Changing a nanobody one residue at a time against a peptidylprolyl isomerase

Target, a eukaryotic peptidylprolyl isomerase or one domain of it: MAAKFTKTVLEAGSGPLPQAKQFVTVAADLYLAEGNVGIWSTHKPSGFLFPANKPNPFTYQAGVGSVVPGWEEGVASMQVGEKARLQIPWQYAYGASGNPGFKIPPKADLIFEITVLSVK

Starting binder, a nanobody (VHH): QVQLVESGGGLVQPGGSLRLSCAASGFTFSDYDMNWYRQVPGQGLEWVTSITYDGDTVYADSVKGRFTVSRDNPKSTVSLQMNSLKPEDTGVYYCMAFNPQDLFSFHWGQGTQVTVSS

Here is the predicted structure of the unmutated complex.
């Protein structure tokens, strides 16, 4: 089975893992793996690395398919308080079309740097 | 209300064929990429194939030459023809749609079981 993500822990967490149907709040940065190009951030201001970014807290329901498959599986392995870098192959991200609306090209592997802030 | 409904799963012997269908409603189907994933019990979700909004297809290496994905935009359906089936193709097959213009526009079906067993 192809790997859905490669995880590098940047800061250890100590809380529970997110469970299906819980609401997870994260801080996240999205980059293209090729060139490390910044695409979107929950917390960094608009600027050179994230030219059109509009920071917003991000809360989603885990385990219901509301995020790309590689994000869903990656965050399921992260304790509350954990910060990790997830490298996600394009098949488990935005696929063959990419996401032209966010300038993600076809077949783009992604890097998400995610901190799990809370679950409820 | 967005809905994706898979059908066509079943029990089949190795070497057999099945055709899965996914009927979509509640969104502009022609704007969406359509995808098939499968889940094997005790394993994670595996990408199988995709067909883009404009008709390009791509396949996982494990299914190339055996599976064919197609879409019928007037009928809002995507189909998966599965030939030369193997026991390792056993799993729950999900169709998934996303709009390539939106970062978080994902819709999943409930899945259809495919069992390849002698």
């Amino acid at each position: 089975m192809a790997a859905k993500f490669t995880k590098t822990v940047l800061e250890a967490g100590s809380g529970p893992l997110p469970q299906a149907k819980q609401f997870v709040t994260v801080a996240a940065d999205l980059y293209l793996a090729e060139g490390n190009v910044g695409i979107w951030s929950t917390h960094k201001p608009s600027g050179f690395l994230f030219p059109a970014n509009k920071p917003n807290p991000f809360t989603y329901q885990a385990g219901v398919g509301s995020v790309v498959p590689g994000w869903e599986e990656g965050v399921a392995s992260m304790q509350v308080g954990e910060k990790a870098r997830l490298q996600i192959p394009w098949q488990y991200a935005y696929g063959a079309s990419g996401n032209p609306g966010f300038k993600i090209p076809p077949k783009a592997d992604l890097i998400f740097e995610i901190t799990v802030l809370s679950v409820k | 209300q967005v809905q994706l409904v898979e059908s066509g799963g079943g029990l089949v012997q190795p070497g057999g064929s099945l055709r899965l269908s996914c009927a979509a409603s509640g969104f502009t189907f022609s704007d969406y990429d359509m995808n098939w994933y499968r889940q094997v019990p005790g394993q994670g979700l595996e990408w199988v194939t995709s067909i883009t909004y404009d008709g390009d297809t791509v396949y996982a290496d494990s299914v190339k030459g055996r599976f064919t994905v197609s879409r019928d935009n007037p009928k809002s359906t995507v189909s998966l023809q599965m030939n030369s089936l193997k026991p390792e193709d056993t799993g729950v097959y999900y169709c998934m749609a996303f709009n390539p213009q939106d970062l978080f526009s994902f819709h999943w079906g409930q899945g259809t079981q495919v069992t390849v067993s002698s």

The site centred on a hydrophobic patch formed by target Trp40 and Phe58 in strands, Val67 and Val68 in a loop, and Pro69 and Trp71 in a helix. Beside it ran a target loop from Trp90 to Phe102. The binder's CDR3 covered the patch and part of that loop, while its Asp33, Tyr37, Trp47 and Val58 also met the loop. Numbering is sequential along each chain and follows no antibody scheme. All complexes were computed models, so every outcome is a prediction, not a measurement.

1. Predicted binding by the T52W variant trailed far behind that of the starting design. Binder Thr52, in CDR2, had only grazed target Ala96 and Ser97, and with tryptophan there the complex could not be modelled reliably. The large indole probably had too little room beside this loop. The starting design remained the current lead.

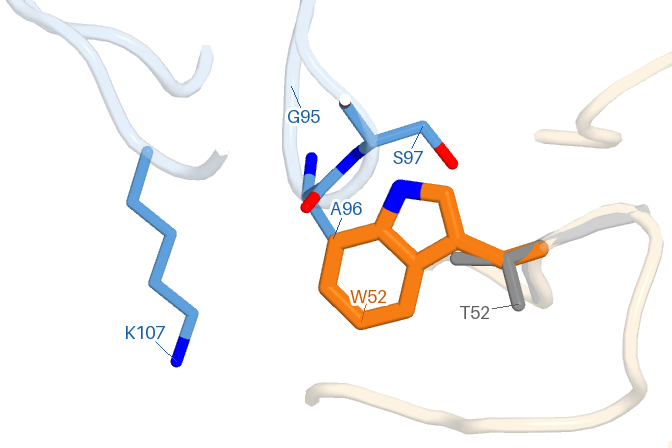
T52W, overlaid on the earlier pose near target Gly95, Ala96, Ser97 and Lys107, with the old side chain gray, the new one orange and target residues blue. Dashes in these pictures mark polar contacts in a single prediction; the text follows the consensus of the predictions, so the two can differ.

2. With P100G, the binder's affinity for the target was predicted to rise. Proline at this CDR3 position had rested against target Ser97, whereas glycine formed a backbone-to-backbone hydrogen bond with target Gly101, and binder Gln101 lost its bond to that residue. Binder Leu103 also reached target Leu30. Glycine has the backbone NH that proline lacks and much more freedom, which may have let the two loops fit more closely. This variant became the current lead.

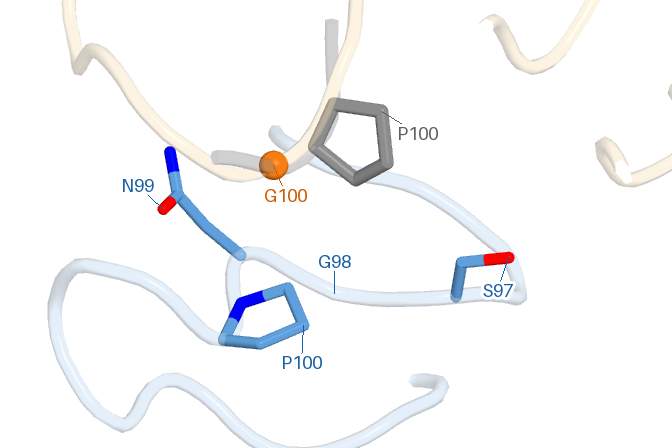
P100G beside target Ser97, Gly98, Asn99 and Pro100.

3. For F106N, the predicted call was weaker binding. Binder Phe106, in CDR3, had lain against target Val67, Val68 and Tyr94, but asparagine only brushed the stretch from Gly65 to Pro69. A small polar amide was probably a poor substitute for a ring on this nonpolar surface, and the change was dropped.

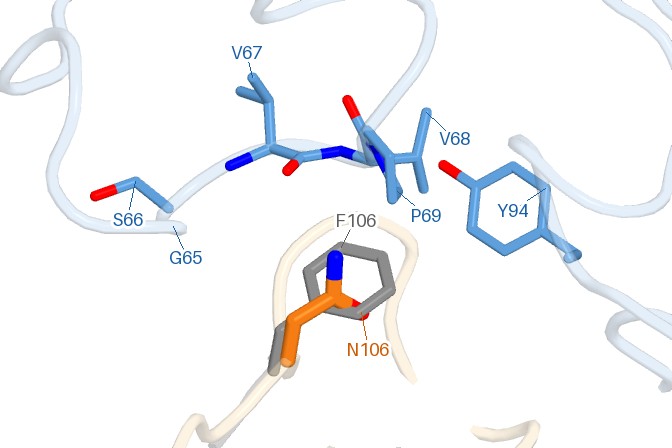
F106N with target Gly65 to Pro69 and Tyr94.

4. Y53F seemed neutral for predicted binding. Both tyrosine and phenylalanine at this CDR2 position made only glancing contact with target Ser97, suggesting that the hydroxyl contributed little. The current lead kept its tyrosine.

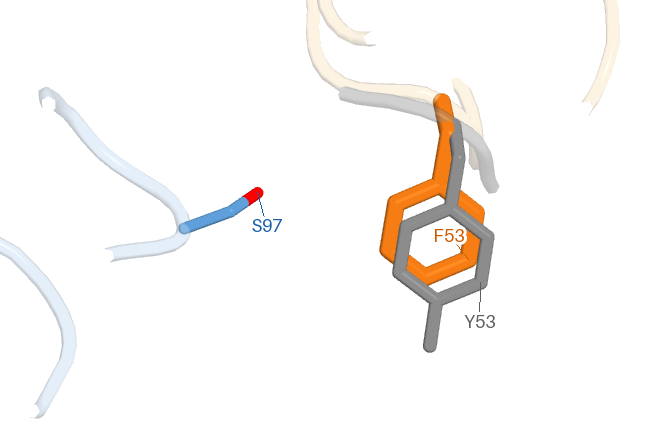
Y53F next to target Ser97.

5. Following F104Y, the target was expected to be bound far less well than by the current lead. Binder Phe104, in CDR3, had nestled among target Trp40, Phe58, Val67 and Trp71, whereas tyrosine lay against target Phe102 instead. The backbone hydrogen bonds of binder Gly100 and Asp102 disappeared, as did the contact of binder Leu103 with target Leu30. The added hydroxyl probably fitted the hydrophobic pocket badly and disturbed the rest of CDR3. Phenylalanine stayed.

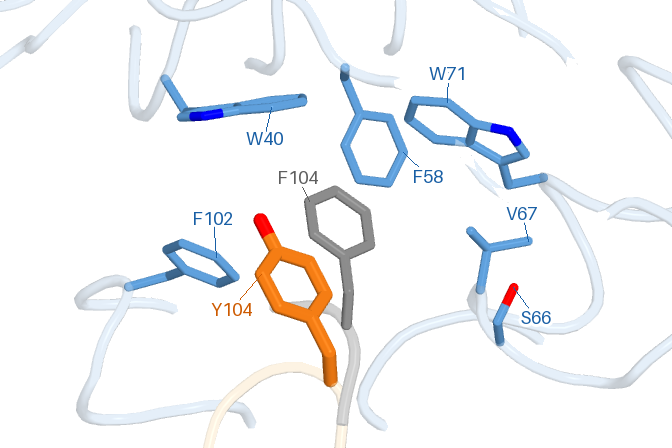
F104Y with target Trp40, Phe58, Ser66, Val67, Trp71 and Phe102.

6. D102S was predicted to do essentially nothing to binding. This CDR3 residue hydrogen-bonded to target Asn99 through its own backbone, and serine kept that bond, which plausibly explains why the side chain mattered so little. The change was not carried forward.

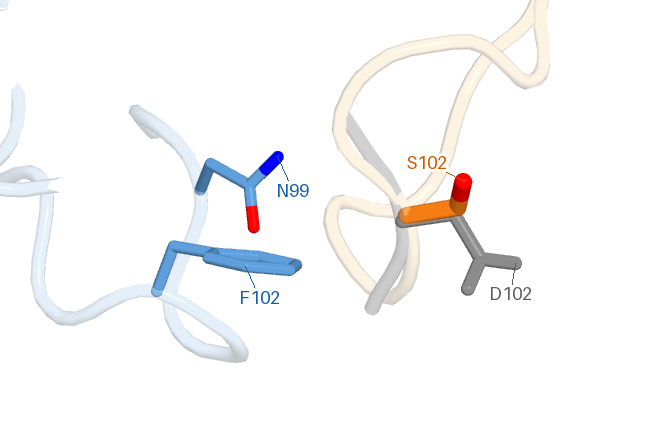
D102S near target Asn99 and Phe102.

7. Computed binding by the F104L variant fell well short of the current lead's. The model gave no trustworthy placement of the binder, so there were no new contacts to examine. Leucine is hydrophobic, but its shorter, forked side chain may have been unable to follow phenylalanine in among target Trp40, Phe58, Val67 and Trp71. The variant was set aside.

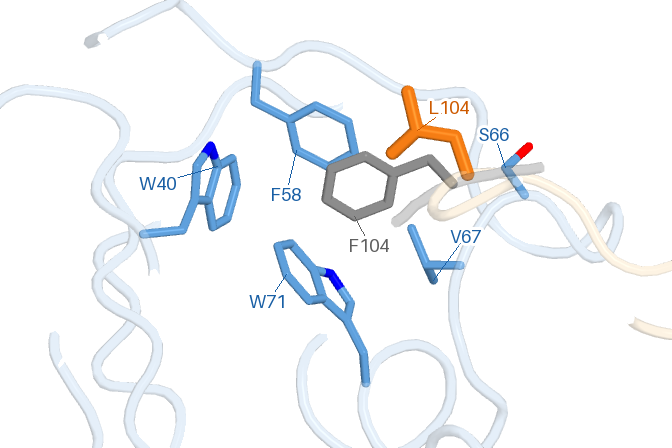
F104L with target Trp40, Phe58, Ser66, Val67 and Trp71.

8. With L103Y, affinity was expected to drop steeply. Binder Leu103 had sat among target Leu30, Trp40, Tyr94 and Phe102, with its backbone hydrogen-bonded to Tyr94. The tyrosine variant yielded no dependable complex, perhaps because a long, rigid ring could not enter a space that suited leucine. The current lead was unchanged.

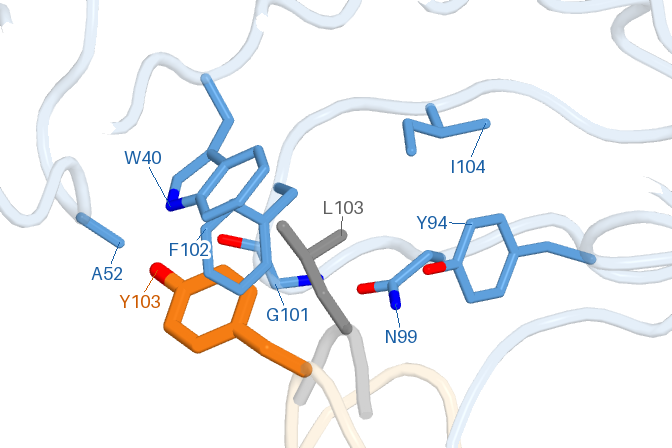
L103Y, overlaid on the earlier pose near target Trp40, Tyr94, Asn99 and Phe102.

9. For F104I, the predicted call was much weaker binding. As with leucine, the binder's position on the target was left uncertain. Isoleucine branches right next to the backbone and has less reach than phenylalanine, so it too may have matched the pocket poorly. The change was discarded.

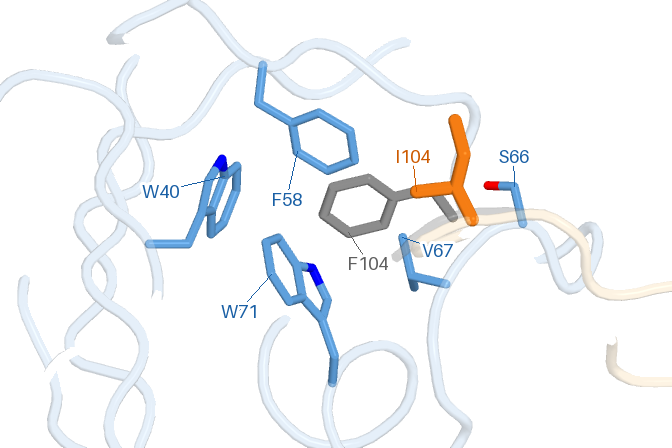
F104I with target Trp40, Phe58, Ser66, Val67 and Trp71.

10. L103I seemed to hurt predicted binding severely. No reliable complex emerged, although isoleucine differs from leucine only in where it branches. Together with the tyrosine result, this suggested that the space beside target Trp40 and Phe102 was selective for shape as well as hydrophobicity. Leucine was retained.

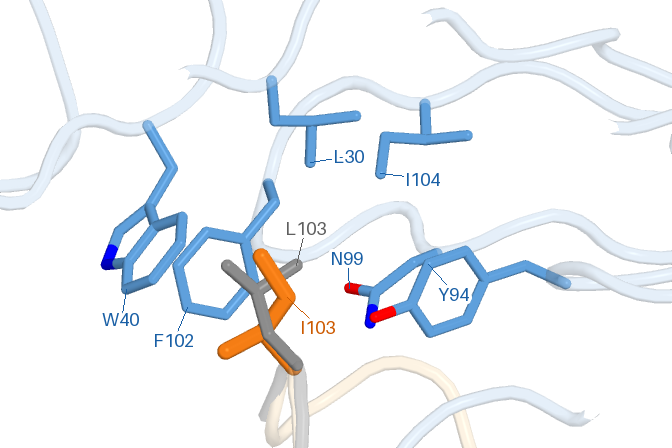
L103I with target Leu30, Trp40, Tyr94, Asn99 and Phe102.

11. Following D33E, the target was predicted to be bound better than by the current lead. Binder Asp33, in CDR1, had hydrogen-bonded to target Ser97. Glutamate kept that bond, added bonds to the backbone of Ala96 and Ser97, and settled against both residues. The extra methylene probably brought the carboxylate within reach of the loop's backbone NH groups, which are good partners for a negative charge. This variant, carrying P100G/D33E, became the current lead.

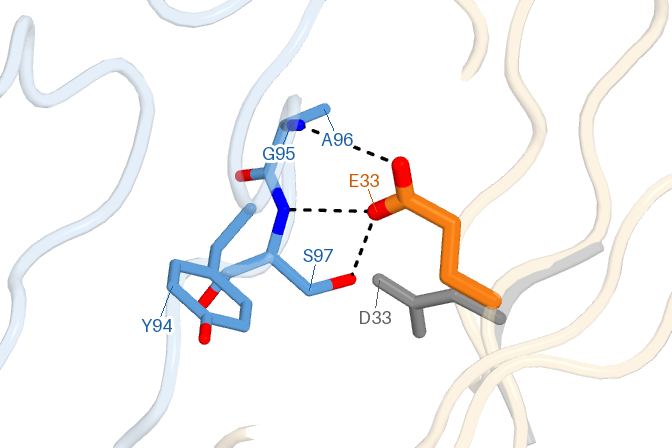
D33E beside target Tyr94, Gly95, Ala96 and Ser97.

12. F104Y, now made alongside Glu33, was predicted to reduce binding. This time tyrosine remained against target Trp40 and Phe58, but it lacked phenylalanine's contacts with Val67 and Trp71, and binder Leu103 lost touch with target Leu30. The setback was milder than before, yet it again suggested that the pocket disfavored the hydroxyl. The change was not kept.

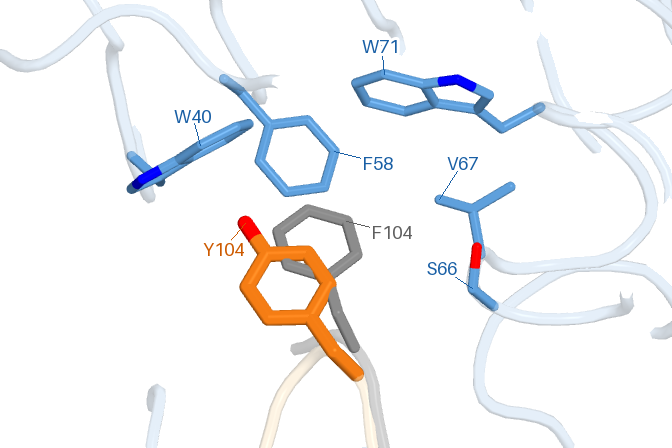
F104Y in the Glu33 background, with target Trp40, Phe58, Ser66, Val67 and Trp71.

13. Predicted binding by the D31S variant resembled that of the current lead. Neither residue at this CDR1 position had a lasting contact with the target. Elsewhere, binder Gln43 lost a backbone hydrogen bond to target Lys4 and binder Leu103 left target Leu30, apparently at little cost. Aspartate stayed.

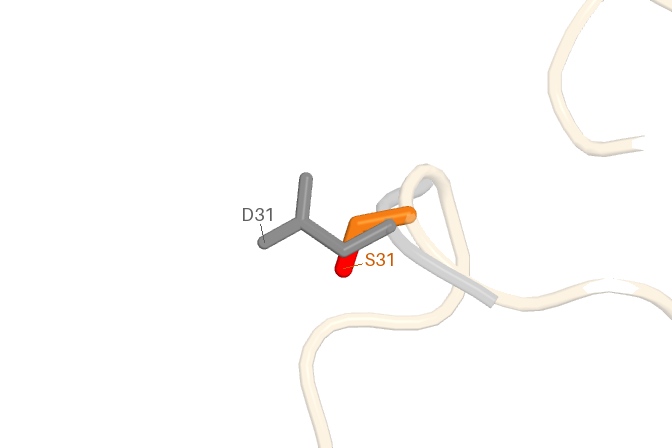
D31S, with no target residue near enough to be drawn.

14. With F104M, affinity was expected to rise. Methionine kept phenylalanine's contacts with target Phe58, Val67 and Trp71 and exchanged Trp40 for Val68. Binder Thr52 also came to rest on target Ser97, and binder Phe106 on target Pro69, while binder Gln43 and Leu45 lost backbone bonds to target Lys4 and binder Leu103 lost target Leu30. Long, unbranched and flexible, methionine could probably adapt to the pocket in a way that leucine, isoleucine and tyrosine could not. The current lead now carried P100G/D33E/F104M.

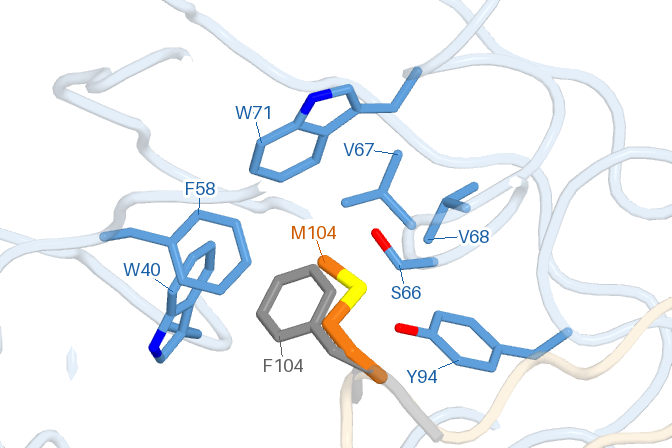
F104M with target Trp40, Phe58, Val67, Val68, Trp71 and Tyr94.

15. For Q101L, the predicted call was no real difference. Glutamine and leucine at this CDR3 position both merely skimmed target Asn99, Gly101 and Phe102, so a more hydrophobic side chain apparently found little to bury itself against. Glutamine was kept.

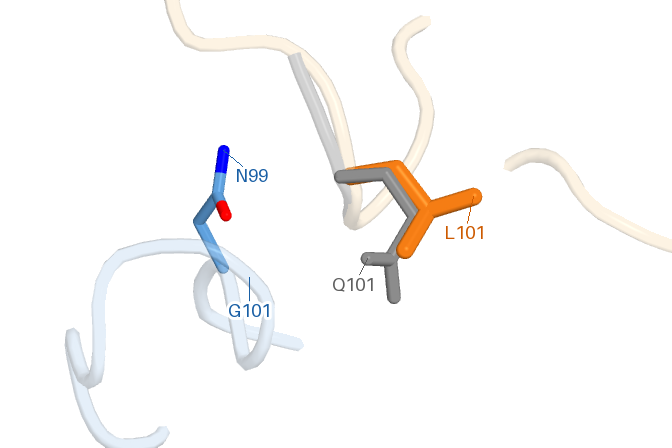
Q101L near target Asn99 and Gly101.

16. E33L seemed to do great harm to predicted binding. In the current lead, binder Glu33 lay along target Gly95, Ala96 and Ser97 and hydrogen-bonded to the latter two. With leucine, the model could not place the binder with confidence. A hydrocarbon side chain cannot accept hydrogen bonds and would probably leave the loop's polar groups without a partner. The variant was dropped.

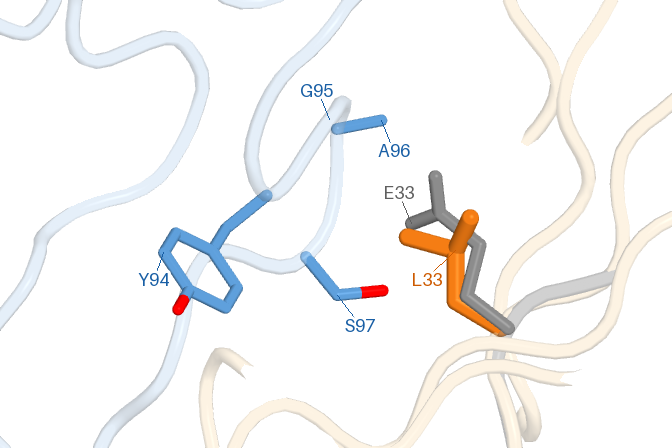
E33L, overlaid on the earlier pose beside target Tyr94, Gly95, Ala96 and Ser97.

17. Following E33D, the target was expected to be bound much more weakly than by the current lead. Aspartate retained the hydrogen bond to target Ser97 but gave up the backbone bonds and the packing along that loop. Binder Thr52 lost target Ala96 and Ser97, and binder Phe106 lost target Pro69. New contacts of binder Leu45 with target Lys4, and of binder Leu103 with target Leu30 and Tyr94, did not compensate. Since the charge was unchanged, reach appeared to be decisive, and glutamate stayed.

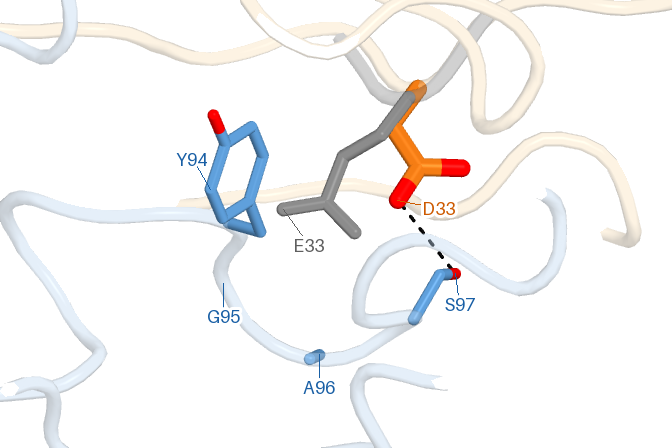
E33D beside target Tyr94, Gly95, Ala96 and Ser97.

18. F106P was predicted to reduce binding sharply. Binder Phe106 had spanned target Val67, Val68, Pro69 and Tyr94, whereas proline met only Ser66 and Val67. Binder Tyr37 and Leu45 now leaned on target Pro69, and Leu45 bonded to target Lys4 through its backbone, but binder Met104 lost target Val68 and binder Thr52 lost target Ser97. Like asparagine, proline was probably too small to cover this surface, and it may also have constrained the CDR3 backbone. It was not adopted.

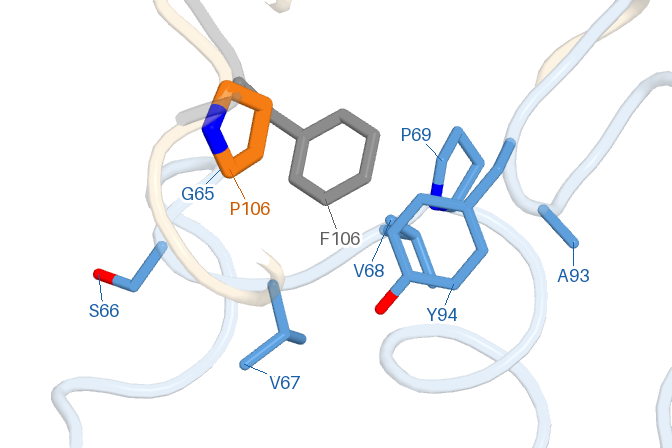
F106P with target Gly65 to Pro69, Ala93 and Tyr94.

The best design overall carried D33E/P100G/F104M. It had a confidently modelled interface and was predicted to bind far better than the starting design.

Final sequence: QVQLVESGGGLVQPGGSLRLSCAASGFTFSDYEMNWYRQVPGQGLEWVTSITYDGDTVYADSVKGRFTVSRDNPKSTVSLQMNSLKPEDTGVYYCMAFNGQDLMSFHWGQGTQVTVSS

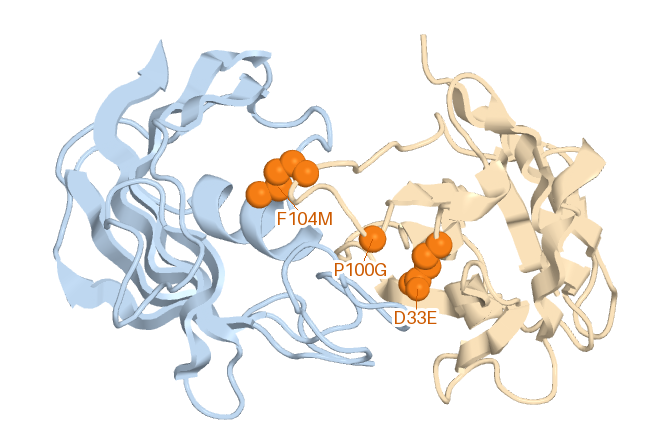
The whole final complex, with the target pale blue, the binder pale orange and the side chains that differ from the start shown as orange spheres.

Against this target, the predictions favored well-shaped hydrophobic side chains in CDR3: leucine at binder position 103 beside target Trp40 and Phe102, methionine at 104 among target Phe58, Val67, Val68 and Trp71, and phenylalanine at 106 across target Val67 to Pro69 and Tyr94. Along the target's loop, they favored glutamate at binder position 33, long enough to bond to the backbone of target Ala96 and Ser97, and glycine at 100, pairing backbones with target Gly101. Binder Tyr37, Trp47, Val58, Phe98 and Trp108 also supported the modelled interface, but were never varied.

Binder positions 31, 53, 101 and 102 each tolerated the substitution tried, with no predicted gain. The predictions argued against tryptophan's bulk at 52, a shorter or nonpolar side chain at 33, tyrosine or isoleucine at 103, a hydroxyl-bearing ring or a branched aliphatic side chain at 104, and small replacements for the ring at 106.